The target was a flavodoxin-like protein from Kosmotoga, possibly a single domain of a larger chain.

Target sequence: MKILILYSSKTGTTEKCARLLSKYLKSENSVVDLAKAGEVNPNEFDGIILGSCIRVGRIPGNVKKFVEKNLELLKKKRLGVFLCMGETQDRFEEYLSNNFSKDFLDSCVAKGYFGGEFNFDKMGFIVRKVIKKMSEGREYPSIKVENIRKFAEDFERGS

Its site centered on a helical stretch bearing the hydrophobic residues F125, I126, V127, V130, I131 and M134, with loops alongside. The starting binder, a 73-residue miniprotein, met this surface mainly with its first two helices.

Starting binder: MTHAERVKMLLRAAMKEFIRLNPGKTLEEYMAIFDDQLKDVHKGLNLLKINVPYEEIRAFVRRAGRELYAASQ

Co-folded model of the target and the binder:
Amino acid sequence: MKILILYSSKTGTTEKCARLLSKYLKSENSVVDLAKAGEVNPNEFDGIILGSCIRVGRIPGNVKKFVEKNLELLKKKRLGVFLCMGETQDRFEEYLSNNFSKDFLDSCVAKGYFGGEFNFDKMGFIVRKVIKKMSEGREYPSIKVENIRKFAEDFERGS
Amino acid sequence: MTHAERVKMLLRAAMKEFIRLNPGKTLEEYMAIFDDQLKDVHKGLNLLKINVPYEEIRAFVRRAGRELYAASQ
Repeated sequence: MKILILYSSKTGTTEKCARLLSKYLKSENSVVDLAKAGEVNPNEFDGIILGSCIRVGRIPGNVKKFVEKNLELLKKKRLGVFLCMGETQDRFEEYLSNNFSKDFLDSCVAKGYFGGEFNFDKMGFIVRKVIKKMSEGREYPSIKVENIRKFAEDFERGS
Repeated sequence: MTHAERVKMLLRAAMKEFIRLNPGKTLEEYMAIFDDQLKDVHKGLNLLKINVPYEEIRAFVRRAGRELYAASQ
């Protein structure tokens, strides 16, 4: 099975998760930024995994447009989707249903909540000074490495 | 100290330091920067489950930012 991992990342967290997923997959795979998706032909792959960030409860417009344009192709492939988000896992199903059609989601063999992270280096000066201090001793967003491992296992199960 | 009081203390200190490190802007330029970053402060607080009303910290930032600007002139 040859797998294409397409991602859209604003802060680098979704790219980081896509590259971790690539290492956990046993199958031959390619990690490609969705902005450069014209450089690959999705039809050359048996599996397609789409990774997206969430901002204000919404996926980026380029992810939405890609799915809309390519839905019939995607439905013919072994399909997976993951979200990188700072909110807790209890919001994951809501965000999936709000951003993707039932048709798309029903075609997915794996759906992953990969978590998120505070990227302090990418925060504005005031934001970093306040949030870094207020986060001391508190639980805050983190990448869910075990969820990425399980997603890879689930996606490759069978055949 | 309440979370709101601590957030305000940190905001004041951060705005003061920002003005010191980035001199020569107008009041309107500073306030635009502070207003923009305050949205991300509030988002980050919500992700930490620290519930401080946005309008309360916005009112504080507007008042404190003007005071700090005046003191810097």

Every structure and every effect of a sequence change described here was computed, not measured. Each candidate was made from the running best and compared with it.

## Candidate 1: F18Y+K49G

F18Y+K49G left predicted affinity essentially unchanged, so the starting design remained the running best. In helix 1, tyrosine lay against target F125 as phenylalanine had, suggesting room for a hydroxyl. The binder's loop residue K49 had only grazed target T88 and R138, so glycine had little contact to lose.

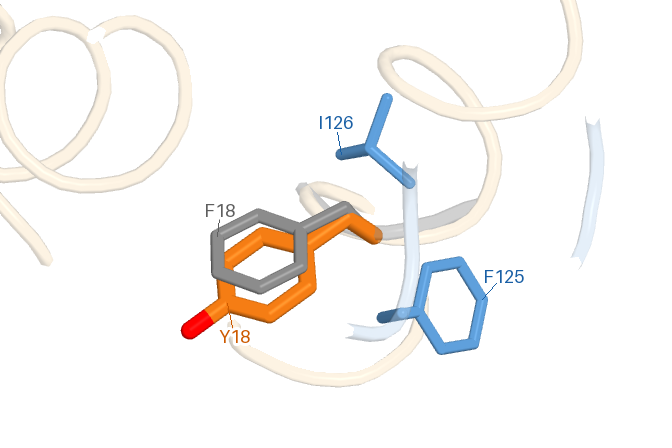
F18Y beside target F125 and I126, with the old side chain gray, the new one orange and target residues blue. In every panel, a dashed line is a polar contact in that particular model; the text counts only contacts that most of the models share.

## Candidate 2: Q37N+L48R

Q37N+L48R was predicted to destabilize the complex severely, and no reliable binding arrangement emerged. In helix 2, Q37 had hydrogen-bonded to the target backbone at F125, I126 and V127, while L48 had nestled against target F118, M134, S135 and Y140. Asparagine may have been too short, and arginine put a charge into largely hydrophobic surroundings. Either could have been responsible.

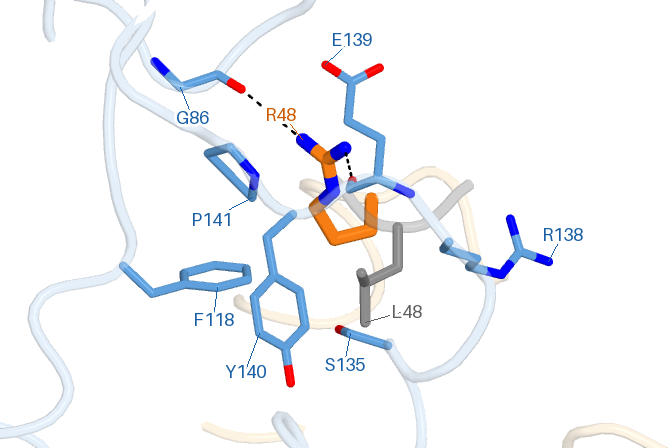
L48R with target residues including F118, S135, R138 and Y140.

## Candidate 3: H3D+F34Q

H3D+F34Q outperformed the starting design in silico and became the running best. H3, early in helix 1, had hardly reached the target, whereas aspartate touched target M134 and formed a salt bridge with R138. In helix 2, glutamine gave up most of F34's contact with target I126. The new charge pair plausibly explained the gain, although neither replacement was tested alone.

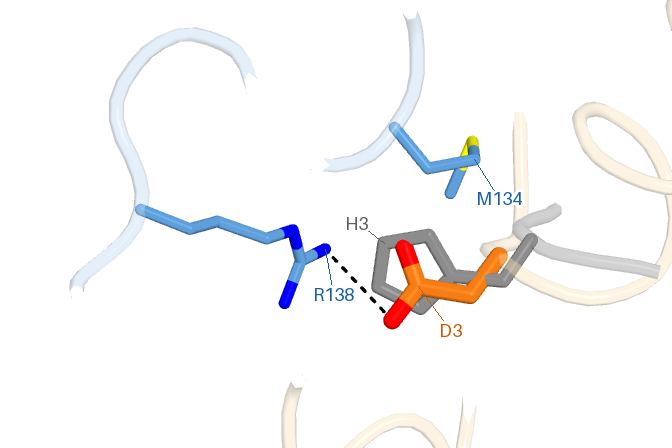
H3D near target M134 and R138.

## Candidate 4: V41P+L48R

With V41P+L48R, predicted affinity decreased sharply and the binder had no dependable placement. V41 had rested on target V127 from within helix 2, where proline, lacking a backbone amide hydrogen, would be expected to disrupt the helix. Arginine again displaced the leucine beside target F118 and M134, though its effect remained entangled with a second replacement.

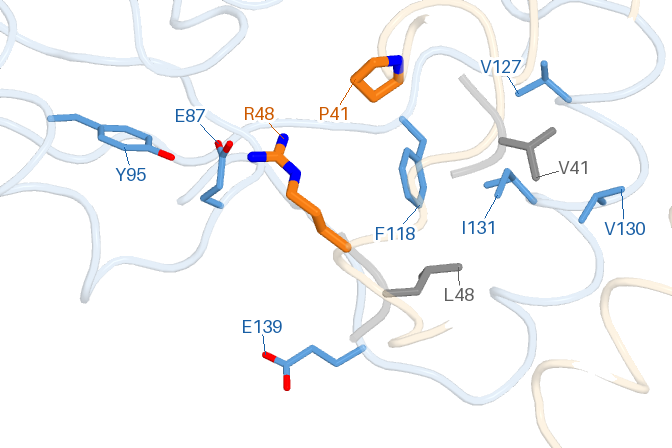
L48R and V41P, laid onto the earlier design's pose, with target residues including F118, V127 and V130.

## Candidate 5: L10M+V41Y

L10M+V41Y underperformed by a wide margin in silico. In helix 1, methionine preserved leucine's contacts with target V130, K133 and M134. Tyrosine at binder position 41 reached beyond target V127 to V130 and I131, but the binder's Q37 lost its hydrogen bond to the F125 backbone. The bulky ring may have shifted helix 2, making the extra contacts a poor trade.

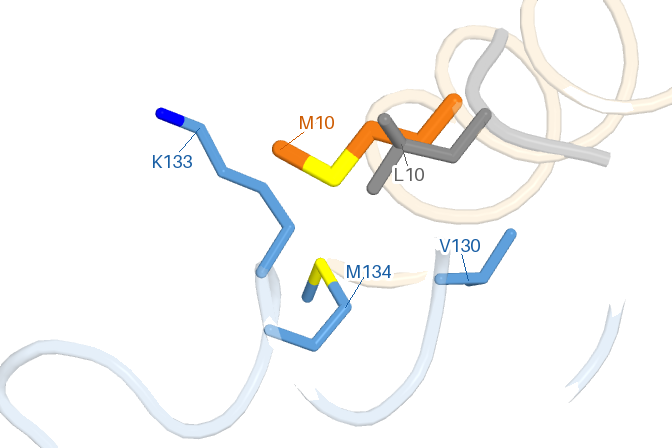
L10M against target V130, K133 and M134.

## Candidate 6: L21F+V41Y

A large destabilization of the complex was predicted for L21F+V41Y. Phenylalanine in helix 1 failed to maintain L21's contact with target F125. Y41 lay against target I126 and V127, while the binder's Q37 lost its hydrogen bonds to the F125 and I126 backbone. Both V41Y candidates had thus disturbed Q37, which suggested that tyrosine was too large there.

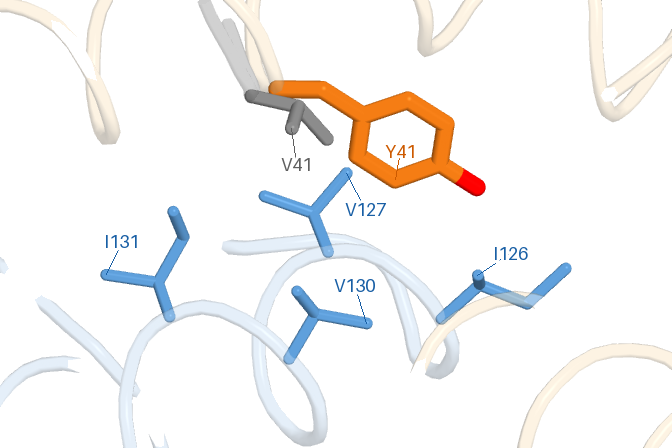
V41Y among target I126, V127, V130 and I131.

## Candidate 7: L11E+E17P

Predicted affinity decreased steeply with L11E+E17P, and the complex could not be modelled with confidence. In helix 1, L11 had contacted target V130, and E17 had lain against target F125. Glutamate brought a charge to a hydrophobic contact and proline probably distorted the helix, so both were plausible causes.

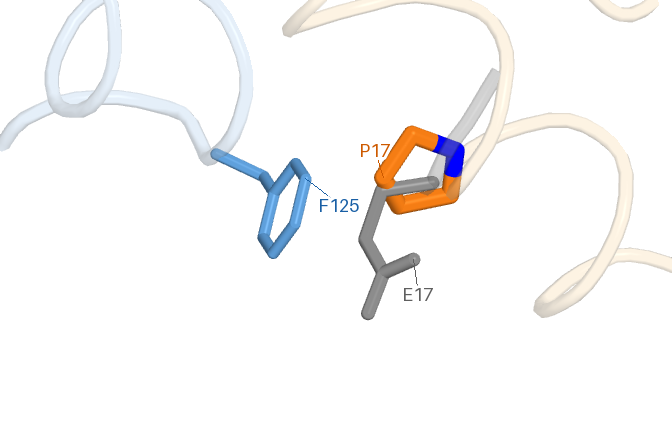
E17P, laid onto the earlier design's pose, near target F125.

## Candidate 8: R6M+L10N

R6M+L10N was predicted to stabilize the complex and became the running best. In helix 1, methionine kept R6's contact with target M134 while removing a positive charge near target K133 and R138, which may have helped. Asparagine retained K133 but gave up leucine's contacts with V130 and M134. Elsewhere, the binder's Q34 settled against target I126. The contacts alone did not clearly explain the gain.

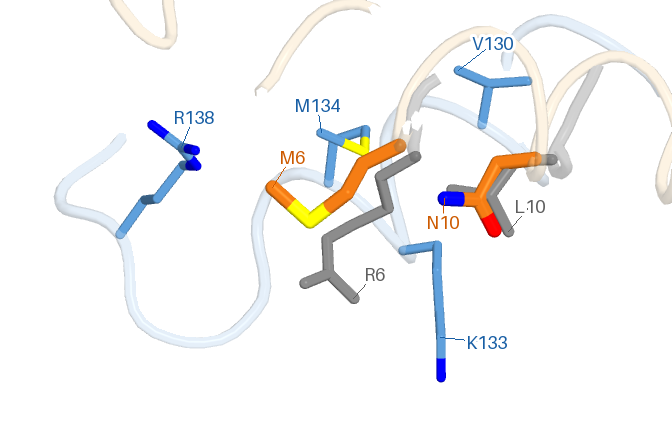
L10N and R6M beside target V130, K133, M134 and R138.

## Candidate 9: N10K+Q37D

N10K+Q37D underperformed the running best in silico. Lysine still touched target K133, but now paired like charges. Aspartate stayed against target I126 and V127 while losing all of Q37's hydrogen bonds to the backbone. Being shorter than glutamine and unable to donate a side-chain hydrogen bond, it was probably a poor substitute.

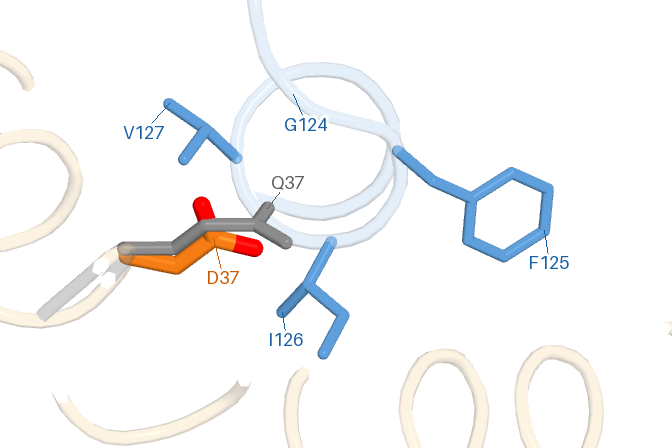
Q37D beside target G124, F125, I126 and V127.

## Candidate 10: A14E+I50D

For A14E+I50D, predicted affinity decreased greatly, and no credible docked structure remained. A14 in helix 1 had fitted against target I126 and K129, where glutamate may have been too large. I50, in the loop after helix 2, had covered target M134 and R138. Aspartate might in principle have paired with that arginine, but it sacrificed a hydrophobic side chain.

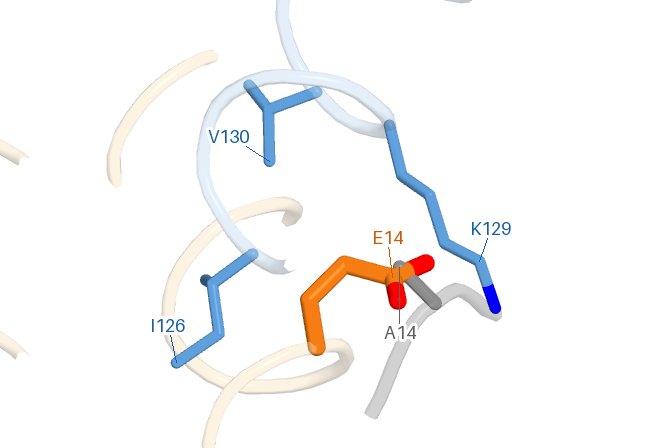
A14E near target I126, K129 and V130.

## Candidate 11: L11I+L45F

The pair L11I+L45F was predicted to destabilize the complex. Isoleucine kept L11's contact with target V130, and phenylalanine in helix 2 added V130 to L45's contacts with target I131 and M134. However, the binder's V7 came away from M134. The larger ring or isoleucine's different branching may have upset an already close fit.

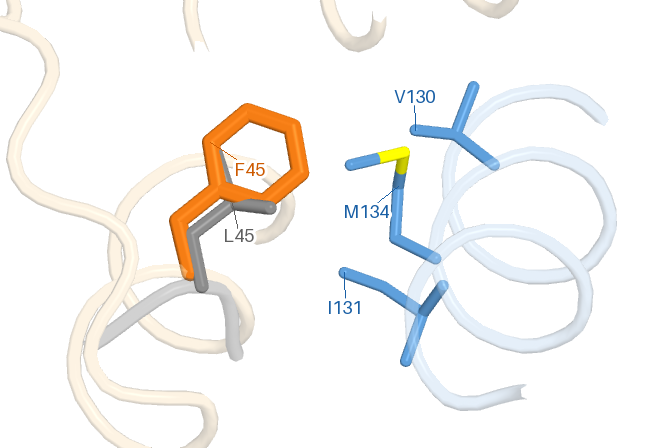
L45F against target V130, I131 and M134.

## Candidate 12: V7P+A14G

In silico, V7P+A14G underperformed badly. Proline still touched target M134, as valine had, but glycine lost alanine's fit against target I126 and K129 and merely brushed F125 and I126. The binder's Q37 also lost its hydrogen bond to the F125 backbone. Proline and glycine both tend to weaken helices, so helix 1 may have become a poorer support for the interface.

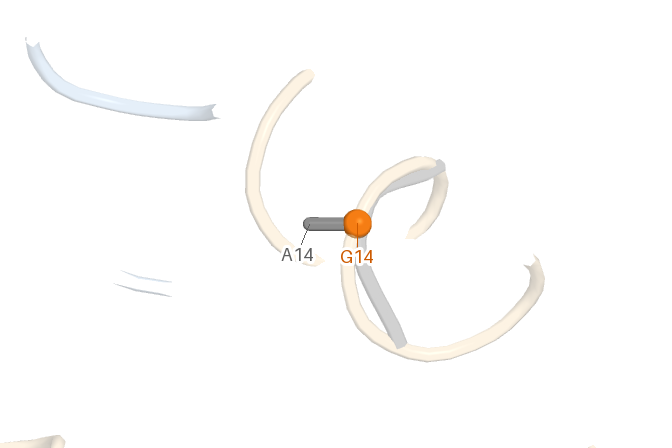
A14G, with the old binder laid onto the new pose and no target residue close enough to be drawn.

## Candidate 13: N10Q+Q37K

Predicted affinity decreased with N10Q+Q37K. Glutamine at binder position 10 reached target V130 as well as K133. Lysine at position 37, however, touched only target V127 and made none of the former hydrogen bonds to the backbone. With either charge now tried there, the pattern pointed to glutamine's neutral amide, which can both donate and accept hydrogen bonds.

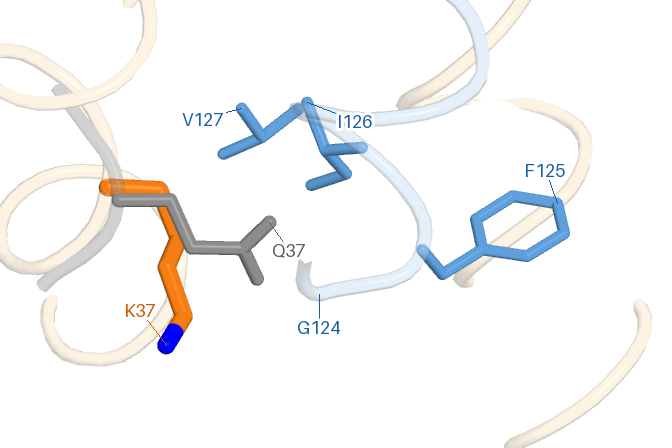
Q37K beside target G124, F125, I126 and V127.

## Candidate 14: H42Y+K43E

H42Y+K43E increased predicted affinity and became the running best. In helix 2, H42 had made no lasting target contact, and K43 had sat near the like-charged target R55. Tyrosine now leaned on target V56, while glutamate lay against I54 and R55 and hydrogen-bonded to the V56 backbone. The binder's D36 also gained a backbone hydrogen bond with R55. Relieving repulsion and engaging this loop probably outweighed the contacts lost elsewhere, with target E87, I126 and Y140.

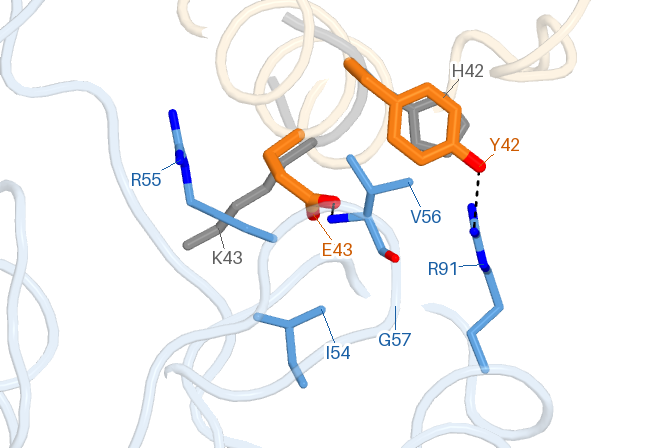
K43E and H42Y, with the old binder laid onto the new pose, near target I54, R55, V56, G57 and R91.

## Candidate 15: D36E+E43S

D36E+E43S was predicted to destabilize the complex. In helix 2, D36 had formed salt bridges with target K10 and R55, plus a backbone hydrogen bond with R55. The longer glutamate kept only the R55 salt bridge. Serine scarcely reached the target loop and lost E43's hydrogen bond to V56. Side-chain length seemed to matter at both positions.

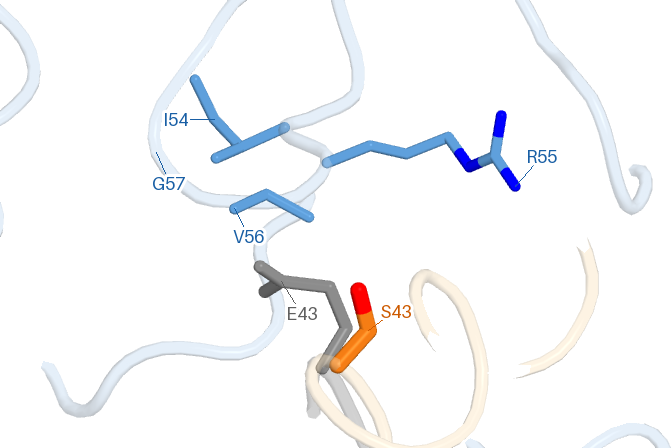
E43S next to target I54, R55, V56 and G57.

## Candidate 16: D40S+L47Q

The running best outperformed D40S+L47Q in silico. Both replacements lay in helix 2. Serine still touched target V127, but exchanged D40's salt bridges with target K10 and R55 for a hydrogen bond to R55. Glutamine retained L47's contacts with target G86 and F118 but lost G116 and P141. A new salt bridge between binder E43 and target R55 apparently did not compensate.

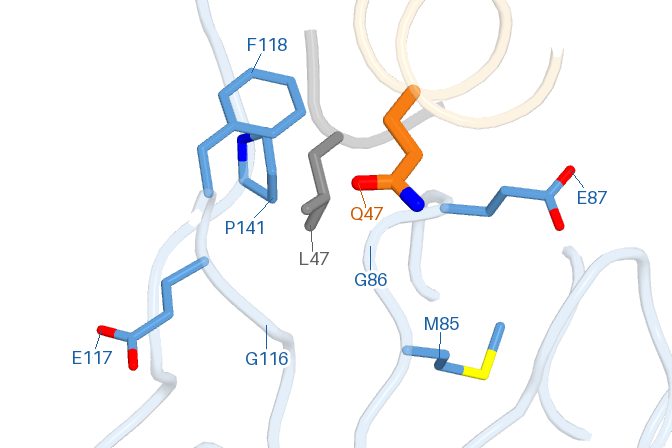
L47Q among target residues including G86, G116, F118 and P141.

## Candidate 17: D3H+E43K

D3H+E43K, which restored two starting residues, decreased predicted affinity substantially. Histidine lost the salt bridge with target R138. Lysine again placed a positive charge beside target R55 and gave up the V56 hydrogen bond, while the binder's D36 lost its bonds to R55. This supported the value of the two acidic residues together, without separating their contributions.

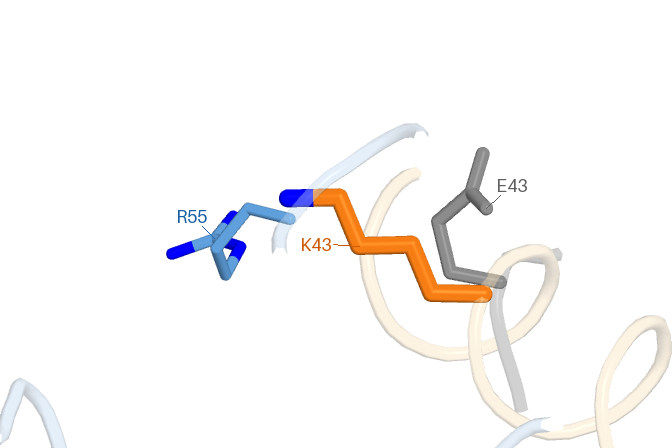
E43K, with the old binder laid onto the new pose, near target R55.

## Candidate 18: D3E+L21Y

D3E+L21Y performed on a par with the running best in silico and was not carried forward. Glutamate preserved the salt bridge with target R138, suggesting that charge mattered more than length at binder position 3. Tyrosine maintained L21's contact with target F125, which phenylalanine had lost alongside V41Y. A new salt bridge between binder E17 and target K129 brought no evident net gain.

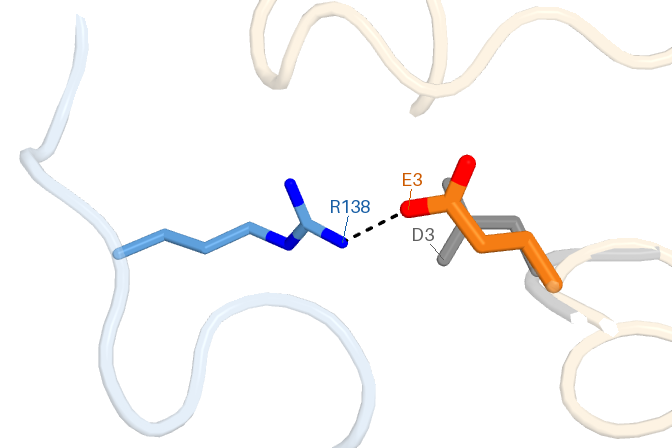
D3E beside target R138.

## Candidate 19: E43I+L48N

E43I+L48N was predicted to destabilize the complex strongly. Isoleucine touched target R55 and V56 but could not reproduce glutamate's hydrogen bond, and the binder's D36 again lost its bonds to R55. Asparagine gained hydrogen bonds with target S135 and R138, yet lost L48's contact with M134. Those polar contacts seemed unable to make up for the lost acid and hydrophobic packing.

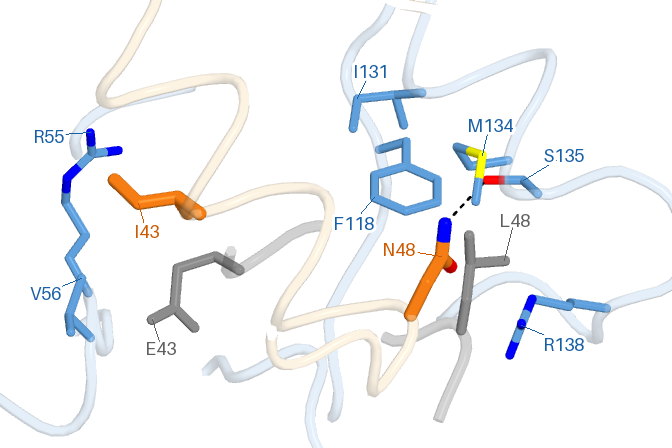
L48N and E43I with target residues including R55, V56, F118, M134, S135 and R138.

## The final design

The best design overall was candidate 14, which carried H3D+R6M+L10N+F34Q+H42Y+K43E. It far outperformed the starting design in silico, and its interface was predicted with confidence.

Final binder: MTDAEMVKMNLRAAMKEFIRLNPGKTLEEYMAIQDDQLKDVYEGLNLLKINVPYEEIRAFVRRAGRELYAASQ

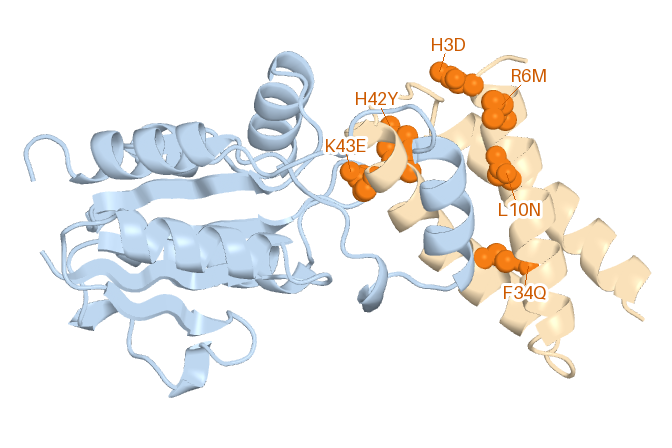
The whole final complex, with the target pale blue, the binder pale orange and side chains that differ from the start as orange spheres.

The predictions favored a closely fitted hydrophobic center. Binder M6, V7, L11, V41, L45 and I50 covered target V127, V130, I131 and M134, while L47 and L48 met F118. A small A14 fitted against target I126, and F18 and L21 met F125, where tyrosine appeared tolerable at either position. Glutamine was preferred at binder position 37, where it hydrogen-bonded to the target backbone from F125 to V127.

Around that center, the predictions favored acids facing the target's basic residues: aspartate or glutamate at binder position 3 for R138, D36 and D40 for K10 and R55, and E43 for the I54 to V56 loop, with Y42 alongside. Neutral M6 and N10 were favored together near target K133 and M134.

Since replacements always came in pairs, the warnings remained inferences. The predictions disfavored proline or glycine within the binding helices, larger rings at binder positions 41 and 45, charged or polar residues in place of L11, A14, L47, L48 or I50, lysine at position 43, and any loss of Q37.